The target was the phosphocarrier protein HPr from Bacillota.

Target sequence: MNNMNKMKIRLNATADVQEFVRAAEKCDFDIDIQYDSTIVDAKSILGIFSLGLAKIFTVNCHGENAEFVDAIQKFAVA

Starting antibody Fv, numbered sequentially along each chain: VH: QVQLVQSGAEVKKPGASVKVSCKAFGYTFTDYEMHWVRQAPGQGLEWVGWILFSDGRTNYAQKFQGRVTMTRDTSISTAYMELSRLRSDDTAVYYCARDDLRNLGAFIWGQGTMVTVSS VL: DIQMTQSPSSVSASVGDRVTIACRASESVDKLLNWYQQRPGKAPQLLIYAAKKLASGVPSRFSGSGSGTDFTLTINSLQPEDFATYYCQQMYDTEETFGGGTKLEIK

In silico complex, binder last:
Amino acid sequence: MNNMNKMKIRLNATADVQEFVRAAEKCDFDIDIQYDSTIVDAKSILGIFSLGLAKIFTVNCHGENAEFVDAIQKFAVA
Amino acid sequence: QVQLVQSGAEVKKPGASVKVSCKAFGYTFTDYEMHWVRQAPGQGLEWVGWILFSDGRTNYAQKFQGRVTMTRDTSISTAYMELSRLRSDDTAVYYCARDDLRNLGAFIWGQGTMVTVSS
Amino acid sequence: DIQMTQSPSSVSASVGDRVTIACRASESVDKLLNWYQQRPGKAPQLLIYAAKKLASGVPSRFSGSGSGTDFTLTINSLQPEDFATYYCQQMYDTEETFGGGTKLEIK
Repeated sequence: MNNMNKMKIRLNATADVQEFVRAAEKCDFDIDIQYDSTIVDAKSILGIFSLGLAKIFTVNCHGENAEFVDAIQKFAVA
Repeated sequence: QVQLVQSGAEVKKPGASVKVSCKAFGYTFTDYEMHWVRQAPGQGLEWVGWILFSDGRTNYAQKFQGRVTMTRDTSISTAYMELSRLRSDDTAVYYCARDDLRNLGAFIWGQGTMVTVSS
Repeated sequence: DIQMTQSPSSVSASVGDRVTIACRASESVDKLLNWYQQRPGKAPQLLIYAAKKLASGVPSRFSGSGSGTDFTLTINSLQPEDFATYYCQQMYDTEETFGGGTKLEIK
């Protein structure tokens, strides 16, 4: 049984998206970001912008990277 | 429609400070960055920094670190940029601009505020 | 920070001409590249965002292209109102930088 690493985050500004994507780009595995039924590549700034700001997203990592988890903790909700 | 209206022109002496205001009309509840960009006469656009309107976080261009302070008053939808220890080469039009998610974060601009620094 | 280089710095052209303006980034900015038009004495206004998407109300004679480091703005069939200065801007990095501008003058 593999728990996909799932985190709930909120990105309130374009700068938050830019910072999040830069952290995601350092991972050598796929990362998905999801809002409602829409899933986009977490490494795509324009993809995330199309979802909008100030929404609660689910981040699904297809691997593990402690540095990434630490980097995005500032965006975590609950 | 979002509209940004800036305070009037300022004339200052070297060593003084200036504080420019930018009031937003048509504000939504979506958070946004208020950017400041300046343009010296006959020159190009130079990014100064931004302030996140909801929590007051700022990010300043390295060139302005230590001389610029950006603040906001959420109750009147107004952002401020204060530049201290003015020099003659700070003479410029100072624009506020907000990111607009409808255009994937591209700017909507205020009308500009001329700041003239002369002895 | 990411340096943006525009060329040419100025161009003279006539009404009806086709003009192409280039913008080069010092490192990849993906498609996070905007174009602004600034008429004399006025604030800049958004022309193109995400490298190629036209802002609302912008005539179809304007087009943008490119990705990564090399971008172009093309104006087909210049009109009198198009004589202005054009700036590219990257928003890939949080320190969002502008190109030096291209002044389009009437010949």

All structures and binding outcomes described here were predicted by computer, not measured.

## Trial 1

H:D31Q + L:L32I + L:Y92Q scored far below the starting design (H: and L: mark the heavy and light chains; target residues have no prefix). H:Asp31 had only grazed Asn12, but L:Leu32 had rested on the helical residues Ile45 and Leu46, and L:Tyr92 had lain against Arg22 while hydrogen-bonding to Glu25. The variant could not be placed reliably, and no single edit could be blamed. The start remained the working design.

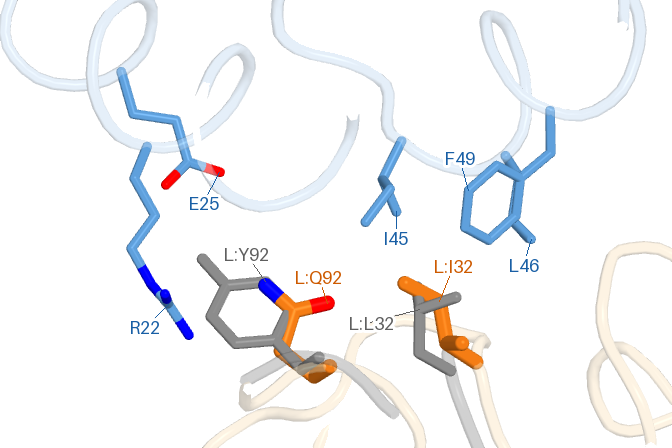
L:Y92Q and L:L32I near Arg22, Glu25, Ile45 and Leu46, with old side chains gray, new ones orange and target residues blue. Here and below, any dashes link polar atoms that lie close in one sampled model; the text counts only contacts that most of the models share.

## Trial 2

L:L32R + L:M91V also came out far behind in the prediction and was dropped. L:Leu32 had covered Ile45 and Leu46, while L:Met91 had touched Phe49 and bonded to Gln18 through its backbone. No dependable pose emerged. A charged arginine plausibly suited this hydrophobic patch poorly, although the shorter valine may also have contributed.

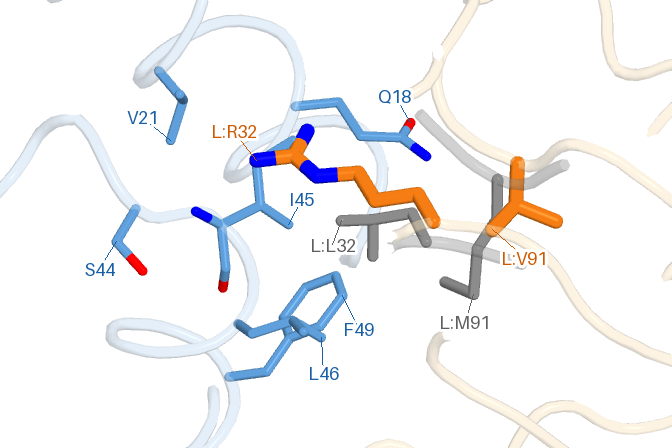
L:L32R + L:M91V laid onto the earlier pose, near Gln18, Ile45, Leu46 and Phe49.

## Trial 3

H:D99L, in CDR-H3, scored above the working design and was carried forward. The aspartate had hydrogen-bonded to Thr14, which the leucine only brushed. Elsewhere, H:Trp50 gained contact with Ala13, H:Leu52 reached Asn12, and the L:Thr94 backbone bonded to Gln18. Meanwhile H:Glu33 lost its bond to the Ala15 backbone, and H:Leu101 left Phe49 and Gly52. Shielding a carboxylate from water is costly, so removing the charge may have been worth more than its hydrogen bond.

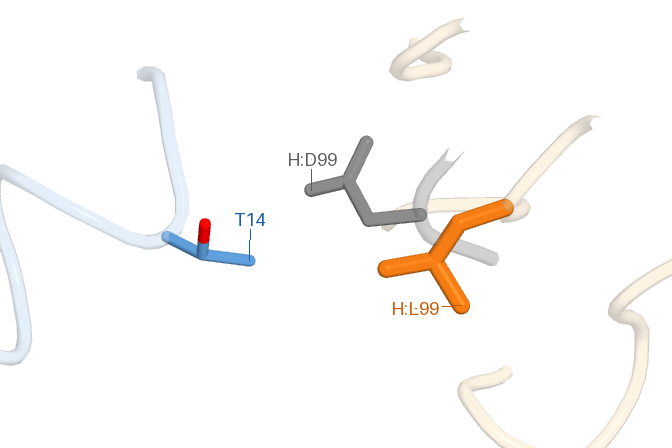
H:D99L beside Thr14 of the target.

## Trial 4

With H:R102N, the design fell far behind in the prediction, so the arginine stayed. This CDR-H3 residue had made no consistent contact with the target, yet the variant had no trustworthy pose. The contacts did not explain the result.

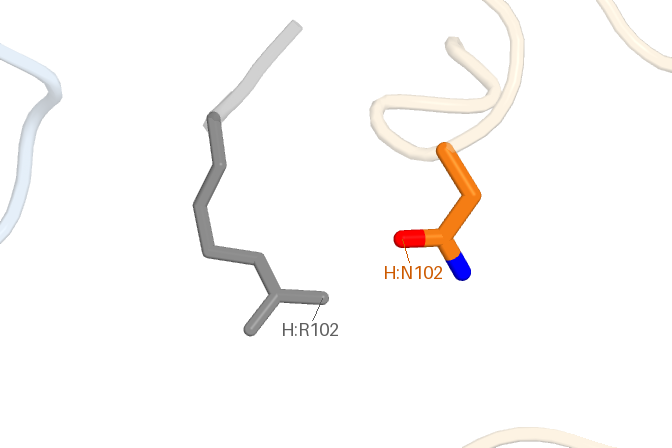
H:R102N laid onto the earlier pose, with no target residue close enough to draw.

## Trial 5

L:Y92L scored below the working design and was set aside. The CDR-L3 tyrosine had leaned on Arg22 and bonded to Glu25, whereas leucine offered only a backbone hydrogen bond to Gln18. Neighbouring L:Asp93 lost its salt bridge with Arg22 and its backbone bond to Gln18, and H:Trp50 parted from Ala15. A broad aromatic ring seemed to cover this helix better than a branched aliphatic side chain.

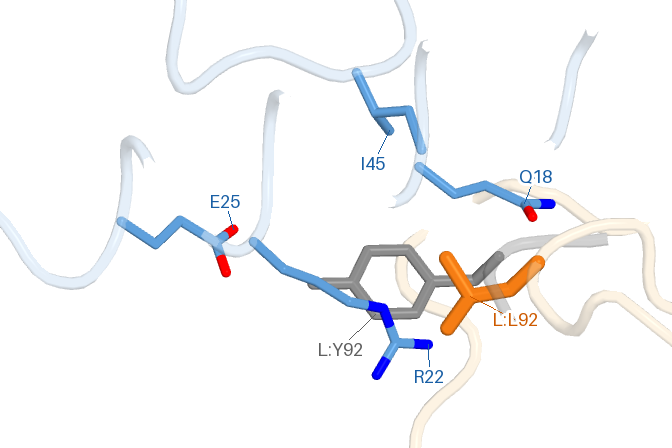
L:Y92L with Gln18, Arg22, Glu25 and Ile45.

## Trial 6

H:R102N + L:Y92W + L:E96Y came out ahead in the prediction and became the working design. L:Trp92 gave up the tyrosine's bond to Glu25 but spread across Val21, Arg22, Glu25 and Ile45, its backbone bonding to Arg22. Where L:Glu96 had hardly reached Thr14, L:Tyr96 hydrogen-bonded to Thr14 and Gln18 and pressed against the latter. H:Asn102, unlike the arginine, bonded to the Leu53 backbone. Packing of H:Trp50 on Ala15 and of L:Thr94 on Gln18 was lost.

The larger rings plausibly filled the space along the helix, but no edit could take sole credit. H:R102N had fared very poorly alone, so either its effect depended on its partners or they outweighed it.

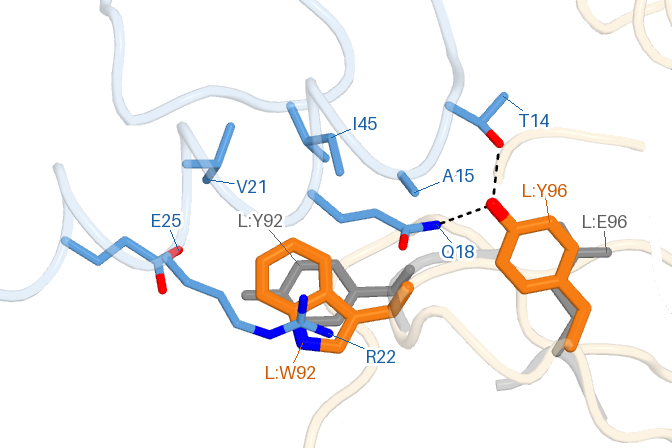
L:Y92W and L:E96Y with Thr14, Gln18, Val21, Arg22, Glu25 and Ile45.

## Trial 7

H:F29S, in CDR-H1, scored above the working design and was kept. Neither phenylalanine nor serine engaged the target steadily, so contacts gave no explanation. This position usually points into the antibody and supports the loop, making a change in loop shape one possibility.

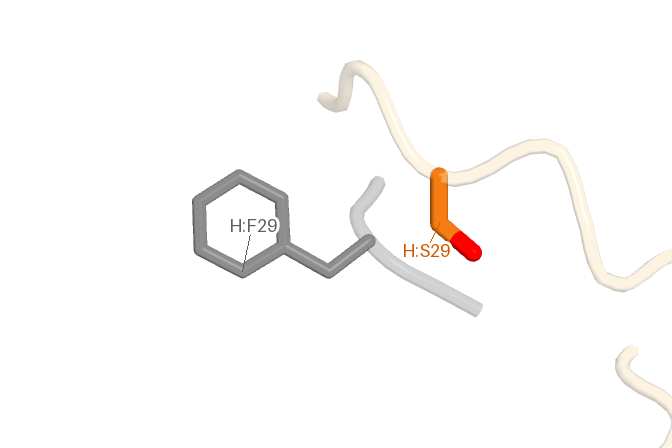
H:F29S, with no target residue near enough to show.

## Trial 8

The pair H:D31I + L:K52S came out ahead in the prediction, and both edits were adopted. H:Asp31 had no lasting target contact at this stage, whereas isoleucine settled against Ala54 in a target loop. Neither L:Lys52 nor L:Ser52, in CDR-L2, held any contact. The new hydrophobic packing was the more visible explanation, though the edits were not tested separately.

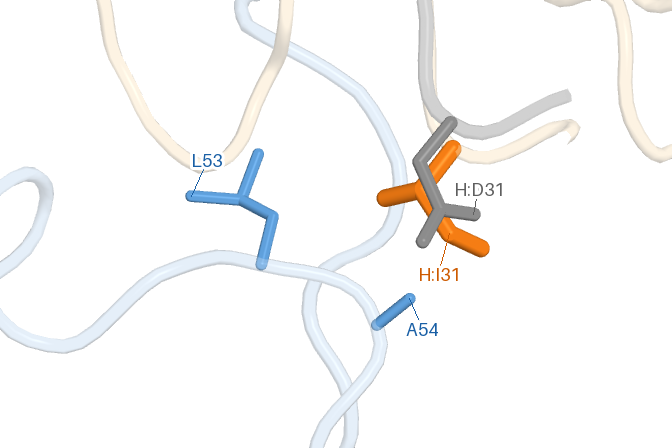
H:D31I next to Leu53 and Ala54.

## Trial 9

Restoring two starting residues with H:I31D + L:W92Y left the variant behind in the prediction, and neither was retained. H:Asp31 only skimmed Ala54, where isoleucine had packed. L:Tyr92 kept the Arg22 contacts and added a backbone bond to Gln18, but lost Ile45. Both edits reduced nonpolar contact, and either could have caused the decline.

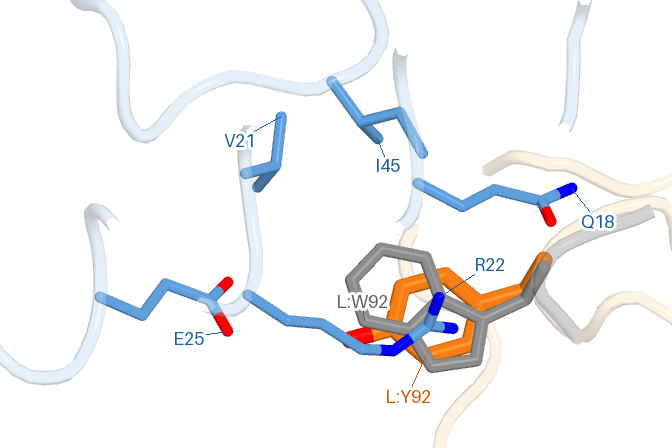
L:W92Y among Gln18, Arg22, Glu25 and Ile45.

## Trial 10

L:L32I + L:Y96E scored far below the working design and was discarded. L:Ile32 held Ile45 and Leu46 but missed Phe49, which the leucine had by then reached. L:Glu96 lost the tyrosine's hydrogen bonds to Thr14 and Gln18 and its packing on Gln18, and the L:Asp93 backbone also released Gln18. New contacts of H:Trp50 with Ala15 and of L:Trp92 with Val21 and Glu25 did not compensate. A poorly partnered charge and thinner cover of the hydrophobic patch were both plausible causes.

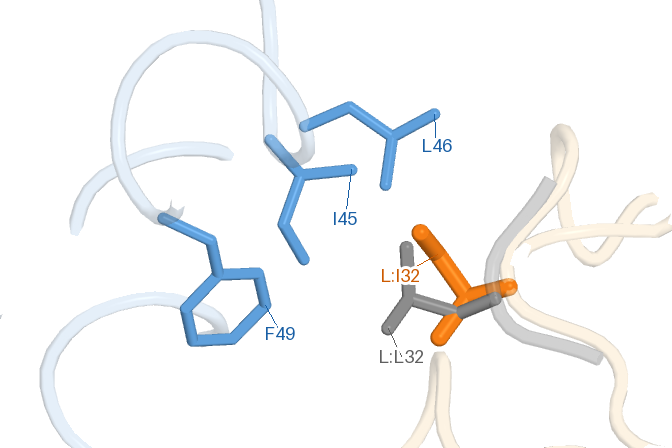
L:L32I facing Ile45, Leu46 and Phe49.

## Trial 11

H:R57S came out behind in the prediction and was not kept. The CDR-H2 arginine had formed a salt bridge with Asp16, while serine, short and neutral, found no steady partner. Losing that charge pair was the likely cost.

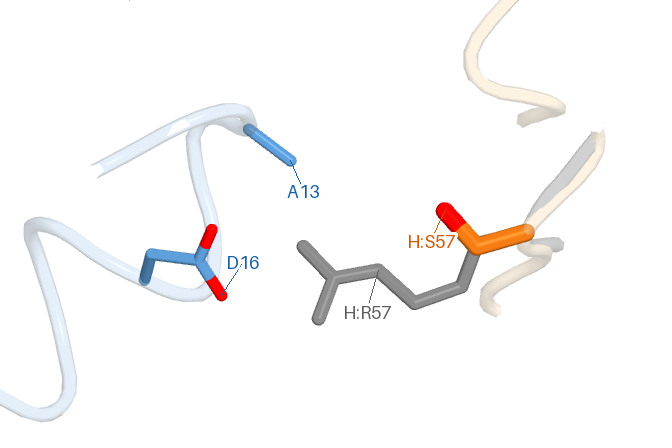
H:R57S near Ala13 and Asp16.

## Trial 12

On its own, H:L52H scored far below the working design, which kept its leucine. That CDR-H2 side chain had nestled against the loop residues Asn12 and Ala13. Histidine still met Ala13 but exchanged packing on Asn12 for a hydrogen bond to its backbone. The bond probably failed to repay the cost of putting a rigid, polar ring where an aliphatic side chain had fitted.

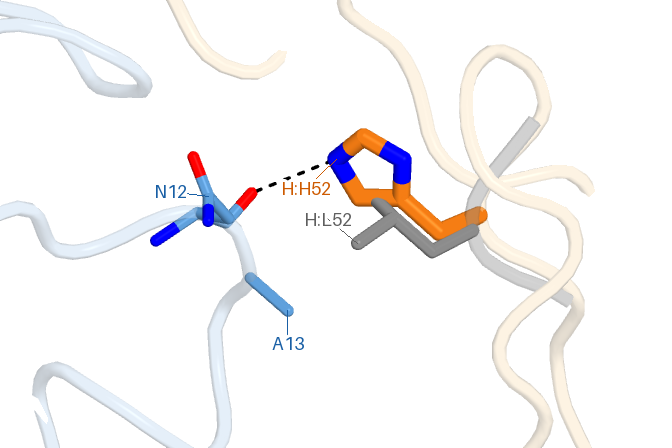
H:L52H against Asn12 and Ala13.

## Trial 13

L:L32F finished behind in the prediction and was dropped. Leucine in this CDR-L1 position had spanned Ile45, Leu46 and Phe49, and phenylalanine lost Leu46. Since both side chains are hydrophobic, shape appeared to matter more than added bulk.

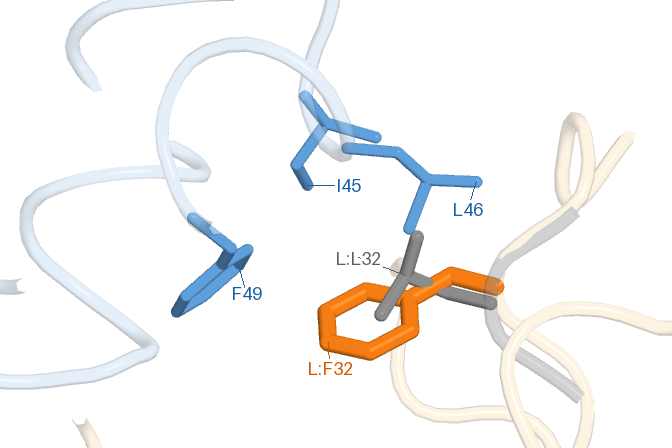
L:L32F beside Ile45, Leu46 and Phe49.

## Trial 14

Tried alone, L:W92Y scored below the working design, so tryptophan stayed. Tyrosine made backbone bonds to Gln18 and Arg22 but lacked the tryptophan's packing on Arg22 and Ile45, and L:Tyr96 no longer rested on Gln18. The larger indole surface seemed more valuable than an added backbone bond. This edit could by itself have accounted for the outcome of trial 9.

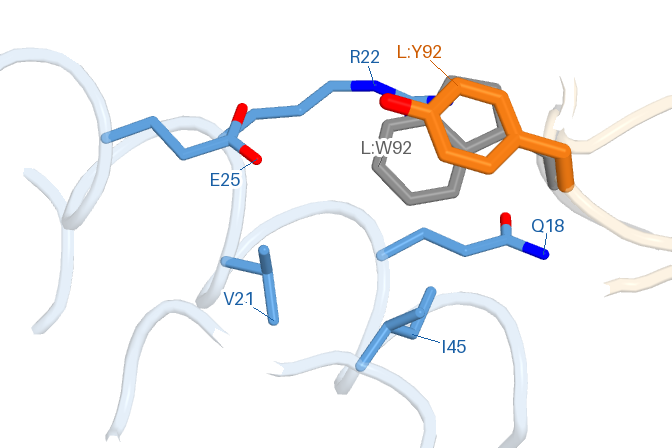
L:W92Y with Gln18, Val21, Arg22, Glu25 and Ile45.

## Trial 15

L:D30E + L:W92Y came out far behind in the prediction and was rejected. L:Asp30 had sat near the similarly charged Glu25, as did its replacement. L:Tyr92 again made backbone bonds to Gln18 and Arg22, this time keeping Ile45 but losing the packing on Arg22. The drop exceeded that of L:W92Y alone, suggesting an extra penalty from L:D30E, perhaps because the longer side chain increased the repulsion.

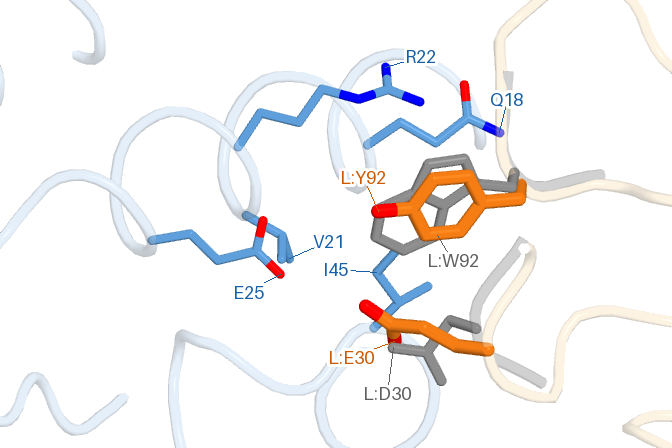
L:D30E + L:W92Y near Gln18, Arg22, Glu25 and Ile45.

## Trial 16

H:W50Y + H:L101I + L:W92L scored far below the working design, which stood unchanged. H:Trp50 had lain against Ala13, while the smaller tyrosine only brushed Ala13, Thr14 and Ala15. H:Ile101 preserved the leucine's contact with Leu53. L:Leu92 kept Ile45 but left Arg22, its backbone bonding to Gln18 instead, and L:Ala50 lost Leu46. Shrinking both tryptophans plausibly loosened the fit, though each edit's share was unknown.

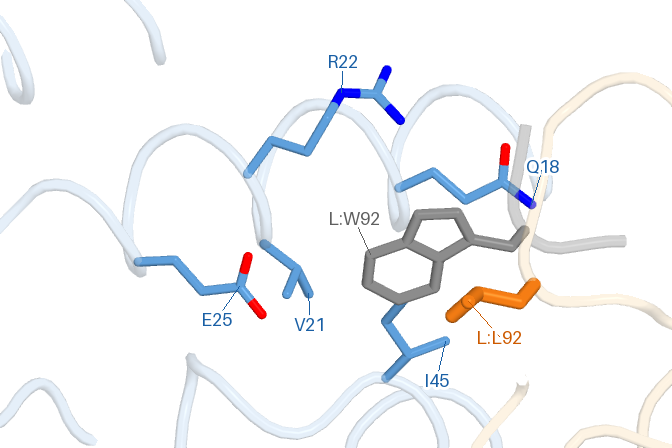
L:W92L among Gln18, Arg22, Glu25 and Ile45.

## The final design

The best design was the one reached in trial 8, which scored far above the start. It carried H:F29S + H:D31I + H:D99L + H:R102N + L:K52S + L:Y92W + L:E96Y, and its interface was predicted with confidence.

Final sequence: VH: QVQLVQSGAEVKKPGASVKVSCKAFGYTSTIYEMHWVRQAPGQGLEWVGWILFSDGRTNYAQKFQGRVTMTRDTSISTAYMELSRLRSDDTAVYYCARLDLNNLGAFIWGQGTMVTVSS VL: DIQMTQSPSSVSASVGDRVTIACRASESVDKLLNWYQQRPGKAPQLLIYAASKLASGVPSRFSGSGSGTDFTLTINSLQPEDFATYYCQQMWDTEYTFGGGTKLEIK

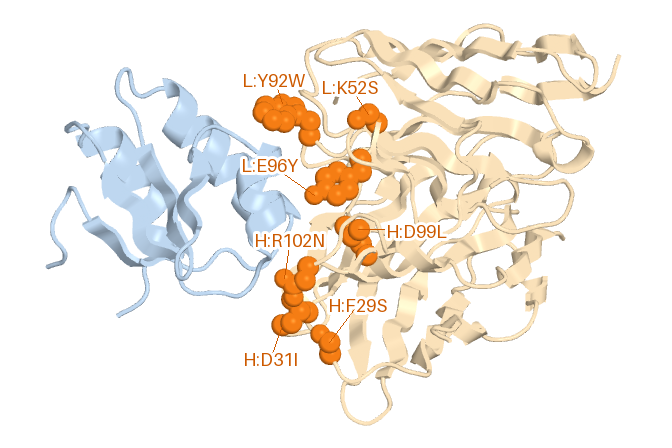
The whole final complex, with the target pale blue, the binder pale orange and side chains that differ from the start as orange spheres.

## What the target wanted

Along the target helix from Thr14 to Glu25, the predictions favored large aromatics in CDR-L3. L:Trp92 covered Arg22 and nearby Ile45 and outscored tyrosine. L:Tyr96, although never tested alone, bonded to Thr14 and Gln18, with the loop's backbone also holding Gln18. The hydrophobic patch of Ile45, Leu46 and Phe49 was best matched by L:Leu32.

On the heavy chain, the predictions favored aliphatic H:Leu52 against Asn12 and Ala13, positive H:Arg57 opposite Asp16, and uncharged H:Leu99 over aspartate. H:Ser29 helped for reasons the contacts did not reveal. H:Ile31 on Ala54, H:Trp50 on Ala13 and H:Asn102 at the Leu53 backbone were supported only by combined edits, while H:Glu33 at Thr14 and H:Leu104 on Phe49 were never varied.

For predicted binding, the changes to avoid were shrinking L:Trp92, reshaping L:Leu32, putting a polar ring in place of H:Leu52, removing the salt bridge to Asp16 and, probably, lengthening the acidic side chain near Glu25. A new hydrogen bond did not generally make up for lost packing.